User: The surface this 65-residue minibinder covers is a mostly helical patch on PhoU, a bacterial phosphate-specific transport system accessory protein. What does that patch offer?

Target: MDRHFDEELQKVKKHLLEMAVMVEEEITKALEALKKRNDRMAAEVEKIDHEVDKYEIAIEDQCIELIARHQPVGTDLRFLVGVIKMNNDLERMGDHAVNIADQVGYILKQVRHKPVANIWAMAKEVKAMLRDSVESFVNNDPDRAQRVCERDSTVDRMRDETIRILLTHMLEEPEQVGSAISYVLVAKNLERIADLSTNICEDVIYITEARVIKHHAEEEKS

Starting binder: MDKFFEEMFKKLKKEAGGDPEELIKKIADWLDNLDEKSKNEFAKWLKEKILEEFKENPDPYKLFQ

Co-folded model of the target and the binder:
Amino acid sequence: MDRHFDEELQKVKKHLLEMAVMVEEEITKALEALKKRNDRMAAEVEKIDHEVDKYEIAIEDQCIELIARHQPVGTDLRFLVGVIKMNNDLERMGDHAVNIADQVGYILKQVRHKPVANIWAMAKEVKAMLRDSVESFVNNDPDRAQRVCERDSTVDRMRDETIRILLTHMLEEPEQVGSAISYVLVAKNLERIADLSTNICEDVIYITEARVIKHHAEEEKS
Amino acid sequence: MDKFFEEMFKKLKKEAGGDPEELIKKIADWLDNLDEKSKNEFAKWLKEKILEEFKENPDPYKLFQ
């Protein structure tokens, strides 16, 4: 029983990591499609998101089955509940990547807007936060999780700077309003992904602190 | 449609408290609830609004305040 349960926990971790890789691919491809104005590349994002949706369902079912069959307690229960919550956050990040990709079709119908360098810098930061948040969860690394949480204010500032730049561009070149609005929506979706990455990291910190407290209590008894 | 966009823009501008950055954030949140056709119509309306304001005022930025 304990060995079988541990093997099932490792399968859950593996599937979660595979899902996270697919979500990162969605974000990367959505931003590349935007940068290259490539509608076909944008359409591929939705195909990846369908696979992410399937992973979310499968991982949730697997976690529920493990809870029902093994009735885990303490750290193991916290882990499985954390997986279910992170699973939902990853799927929502995928949805935001699809929203970014959807703007490519709109932008292709508009007067070309000069690239806003802030969007690409913001995207780089958000992708790093996503990667680090997932790694912090899988590796039980609260120091990495804390660093991700500290980066959220940087993304918020990048979003606000991007909006300010886009507003100025709208006033200088009103013909670019359509494209500028699309870039505002891109920035909004990137900020949402950063927020979700922070949520994952807050859960990692919370779970790790509970484990440390339990470990200290057991040592004191002995 | 123009009348609807005008009323919503005024509502969101009031909620933003005269802060153009906050107004743009509120507009983005509102646009998320609209289909692509409606987003396109709003973009065209806003472009015309900016052009009209620019002809009447030397600083059309006040449109967002």

Reply: It has a hydrophobic stretch that includes I163, L167, L171, V177, I181 and V184. Around it lie the charged R159, D160, R164 and K188, a loop carrying P174 and E175, and Y106 on another helix. The binder meets these with its second, third and fourth helices. All structures and outcomes here are predicted, not measured. Each step is compared with the parent sequence, the best design up to that point.

User: In helix 2, the binder's D29 forms salt bridges with the target's K188 and R192. What does D29E do?

Reply: It is a predicted loss, so D29 stays. The variant cannot be placed on the target with confidence, which leaves no reliable contacts to explain the result.

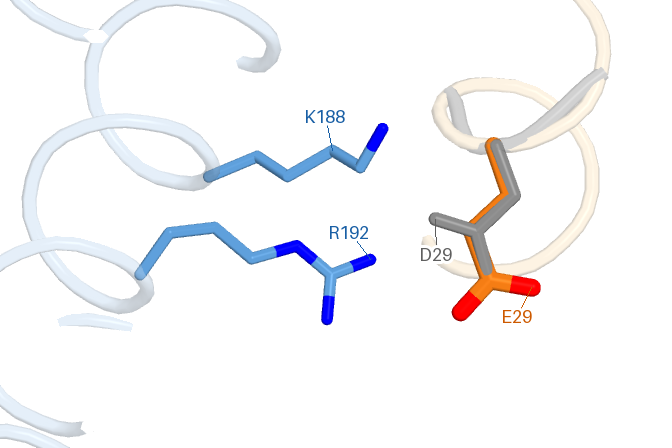
D29E, laid onto the parent's pose, with the old side chain gray, the new one orange and target K188 and R192 blue. Throughout, dashed lines are the polar contacts of just the one model drawn; the text follows the consensus of the predictions, so the two can differ.

User: N40, in the binder's helix 3, rests against target Y106 and hydrogen bonds to it. How does N40D fare?

Reply: The edit is predicted to be neutral and is not kept. Aspartate makes the same contacts, suggesting that either side chain can supply the polar partner for this tyrosine.

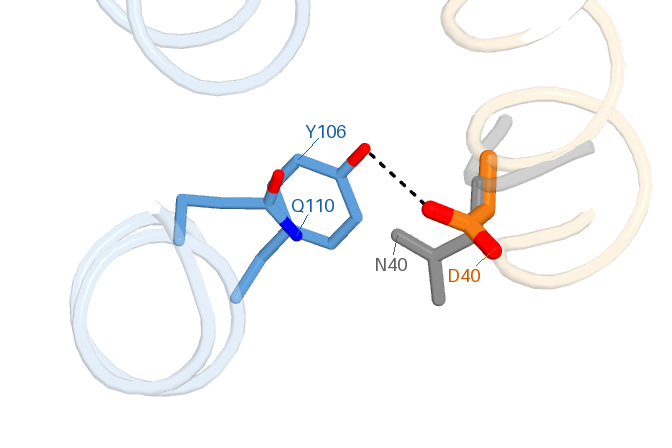
N40D beside target Y106 and Q110.

User: Binder K25, in helix 2, touches target I163, pairs with D160 and sits against the positive R159. What about K25E?

Reply: This is a large predicted gain, and the variant becomes the parent sequence. E25 still touches I163 and forms a salt bridge with K188, although it lies near the negative D160. Its neighbors shift too: binder I24 trades target I163 for M170, and binder A28 meets V184 and L185, while binder D29 and D32 lose contact with R192 and K188, respectively. Removing a positive charge from the vicinity of R159 and K188 is the likely benefit.

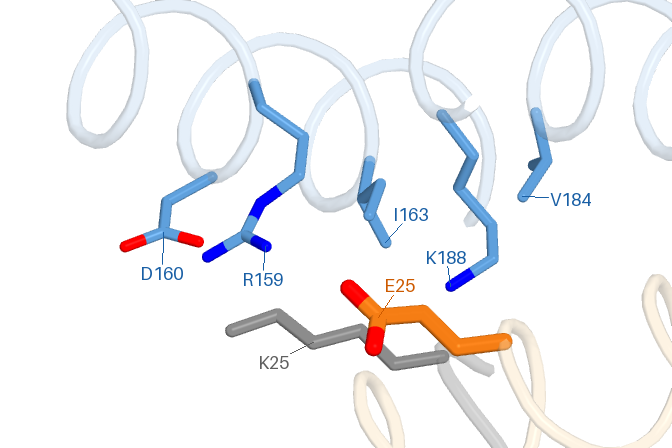
K25E among target R159, D160, I163 and K188.

User: In helix 3, binder K47 lies against the target's loop at P174 and E175, with a salt bridge to E175. What happens with K47Y?

Reply: It is predicted to destabilize the complex severely, and K47 stays. Tyrosine touches both loop residues but makes no salt bridge. The contacts alone don't explain so large a loss; perhaps a bulky, rigid ring fits this loop less well than a flexible chain.

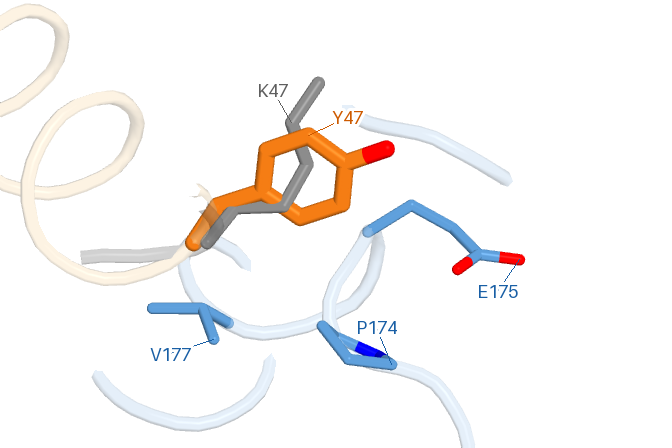
K47Y with target P174, E175 and V177.

User: Binder F54, also in helix 3, only grazes target L171. How does F54K compare?

Reply: It is expected to enhance affinity and joins the parent sequence. K54 hydrogen bonds to the backbone of L171, while binder N40 loses a hydrogen bond to target Q110. The ring probably contributed little, whereas lysine can reach a backbone oxygen at the edge of the hydrophobic stretch.

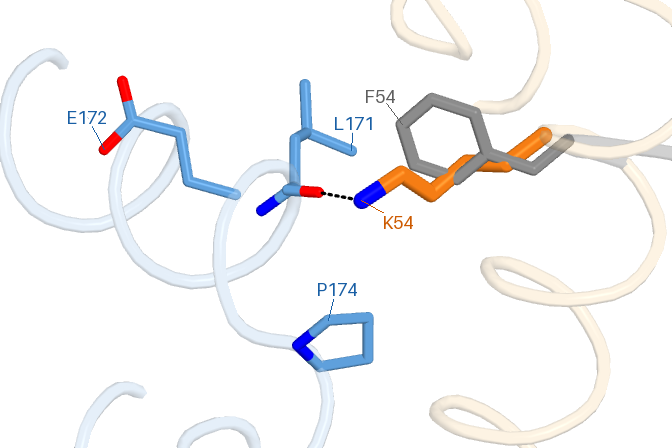
F54K near target L171, E172 and P174.

User: L46, in the binder's helix 3, contacts target V177. What does L46Y bring?

Reply: It comes out level in the prediction, so L46 remains. Tyrosine keeps V177, reaches M170 and P174, and hydrogen bonds to the M170 backbone. Elsewhere some contacts form and others vanish, including binder K47's salt bridge and binder I50's contact with target L171. These changes may cancel out.

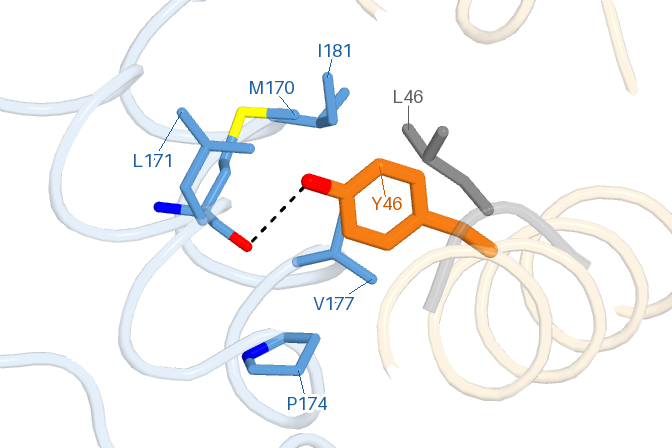
L46Y amid target M170, P174 and V177.

User: In helix 4, binder P60 sits against target L171. And P60Y?

Reply: No real change in affinity is expected, and P60 stays. Tyrosine touches the same leucine, while binder Y61 loses target L167. The larger side chain finds no new partner, which may be why it adds nothing.

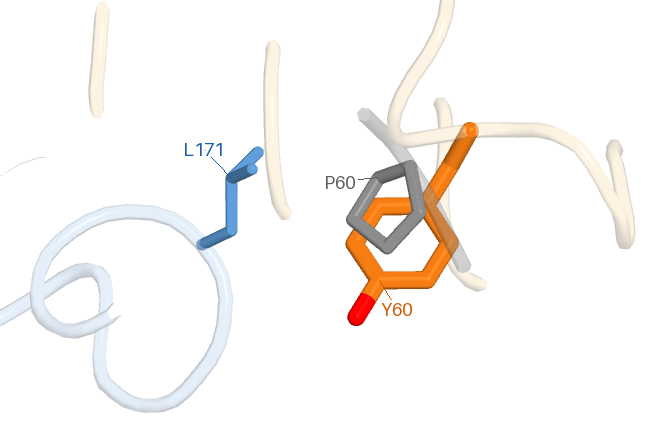
P60Y beside target L171.

User: Binder F64, in the same helix, covers target L167 and L171. What follows from F64L?

Reply: The edit is predicted to be neutral and is left out. Leucine covers both residues, so an aromatic ring seems unnecessary here. Binder Y61 again loses L167, and binder K54 adds a hydrogen bond to the backbone of target E172.

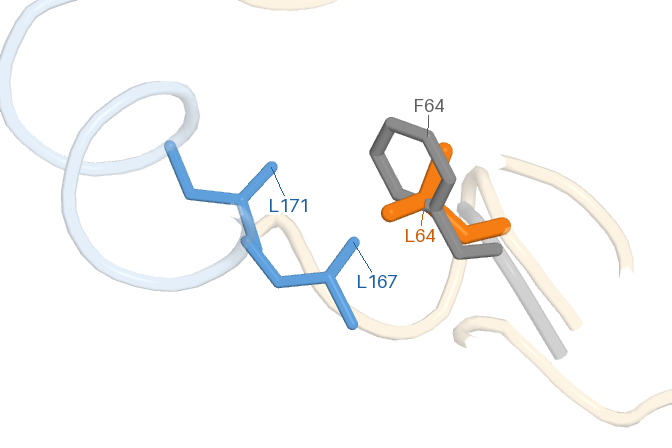
F64L with target L167 and L171.

User: In the current parent sequence, binder E25 pairs with target R159 and touches I163 and K188. What does the reverse edit, E25K, do?

Reply: It is expected to reduce affinity, so E25 stays. Lysine keeps I163 and pairs with D160, but brings a positive charge back beside R159, and binder D32 loses its hydrogen bond to target Q103. The D160 pairing apparently does not make up for the repulsion.

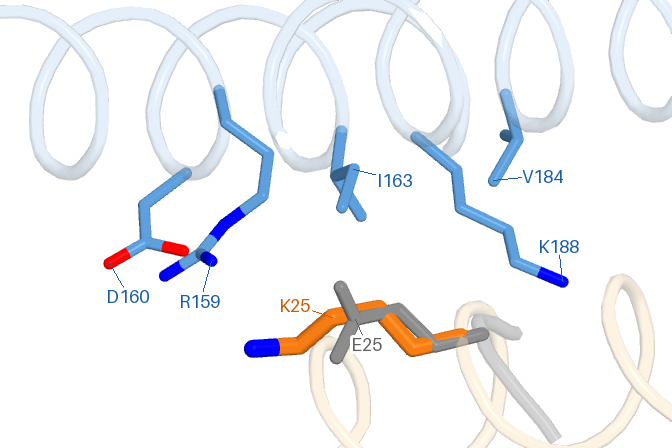
E25K among target R159, D160, I163 and K188.

User: A turn away in helix 2, binder E21 touches target I163 and forms a salt bridge with R164. How about E21K?

Reply: It ties with the parent sequence in the prediction and is not adopted. K21 still touches I163 and pairs with D160 instead, though it also comes near R159. At this position, one salt bridge seems able to stand in for the other.

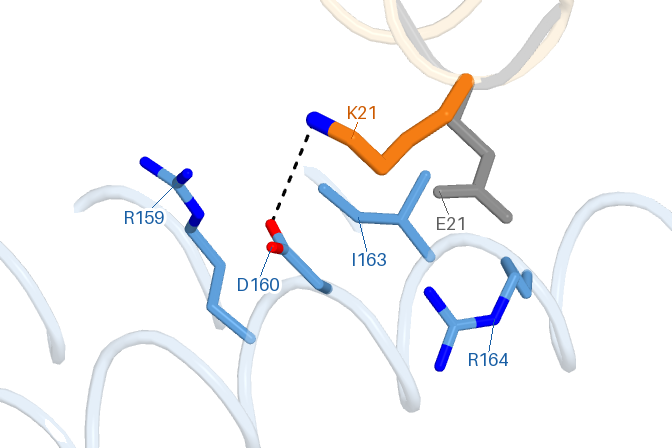
E21K with target R159, D160, I163 and R164.

User: Binder L31, in helix 2, leans on target I181. What is the outcome of L31F?

Reply: It comes out ahead in the prediction and is carried forward. Phenylalanine keeps I181 and also reaches Y106. In addition, binder F42 meets I181 and binder I50 meets M170. The larger ring probably fills space between two target helices that leucine cannot span.

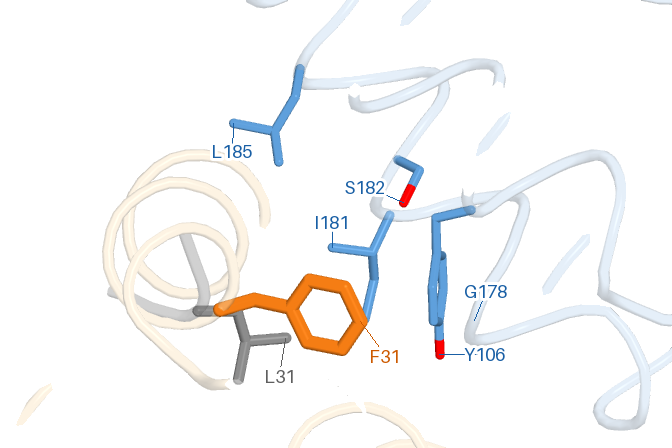
L31F near target Y106, I181 and L185.

User: Binder E25 now has its salt bridge to target R159 and its contact with I163. What does E25Q change?

Reply: It is predicted to be neutral, and E25 is retained. Glutamine keeps I163 without the salt bridge, and binder I50 loses M170. This suggests that avoiding lysine's positive charge at position 25 matters more than carrying a negative one.

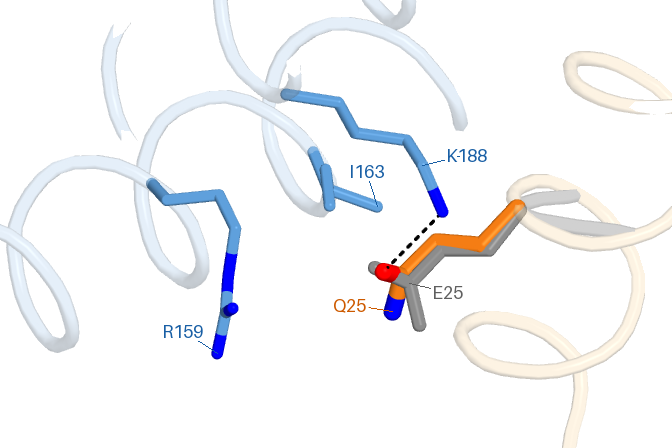
E25Q beside target R159, I163 and K188.

User: Binder K47 still lies along target P174 and pairs with E175. How does K47Q do?

Reply: Predicted stability is about the same, so the parent sequence stands. Glutamine touches both residues with no salt bridge. That pairing therefore looks dispensable, and tyrosine's shape or bulk becomes the likelier cause of its predicted loss.

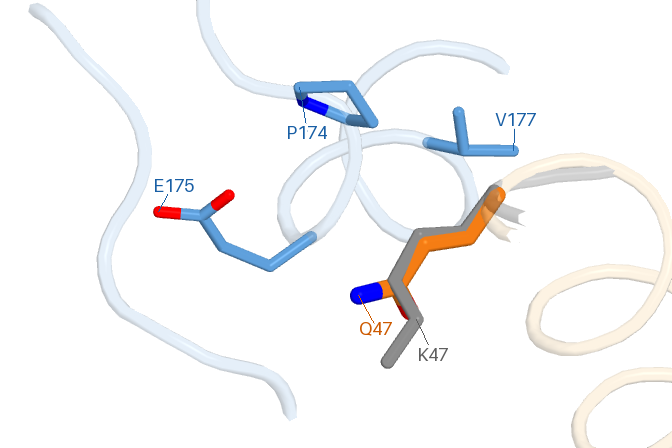
K47Q with target P174, E175 and V177.

User: In this parent sequence, binder D29 pairs only with target K188. What does D29E do here?

Reply: This time it is predicted to be neutral, and D29 stays. Glutamate lies against K188 and keeps the salt bridge. Its earlier predicted loss seems to depend on the rest of the binder; perhaps the present interface absorbs a small change more easily.

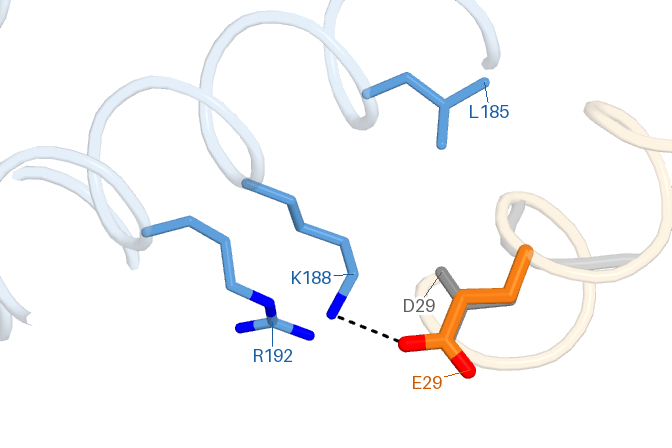
D29E near target L185, K188 and R192.

User: Binder N40 still hydrogen bonds to target Y106. And N40D in this background?

Reply: Again there is neither a predicted gain nor a loss, and N40 remains. Aspartate preserves the hydrogen bond, so the added charge appears to matter little.

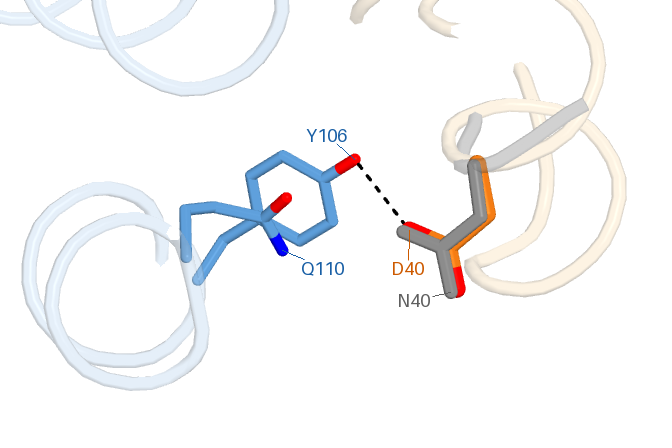
N40D with target Y106 and Q110.

User: Which design is best overall?

Reply: The one carrying K25E, L31F and F54K, which comes out far ahead of the start in the prediction and has a confidently modelled interface.

Its sequence: MDKFFEEMFKKLKKEAGGDPEELIEKIADWFDNLDEKSKNEFAKWLKEKILEEKKENPDPYKLFQ

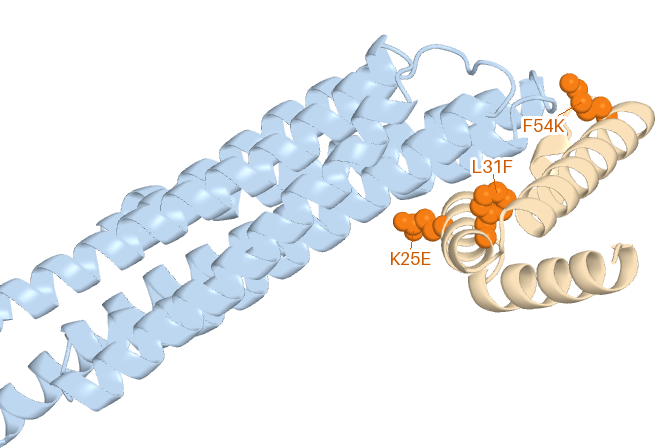
The whole final complex, with the target pale blue, the binder pale orange and the side chains from K25E, L31F and F54K as orange spheres.

User: What does this target want from a binder?

Reply: The predictions favor a hydrophobic center with polar partners around it. Binder I24, A28, F42, L46, I50, P60, Y61 and F64 cover the target's nonpolar residues from L167 to L185, though most of these positions are never varied here. Phenylalanine is favored over leucine at 31, where it spans target Y106 and I181. Size alone is not rewarded: tyrosine at 46 or 60 brings no predicted gain, and leucine serves about as well at 64.

At the rim, the predictions favor glutamate or glutamine at binder position 25, near target R159, and lysine at 54, within reach of the L171 backbone. Position 21 accepts glutamate or lysine, 40 accepts asparagine or aspartate, and 47 suits a flexible lysine or glutamine. Aspartate is the safer acid at 29, opposite target K188. The clearest things to avoid, by these predictions, are a positive charge at 25 and a bulky ring such as tyrosine at 47.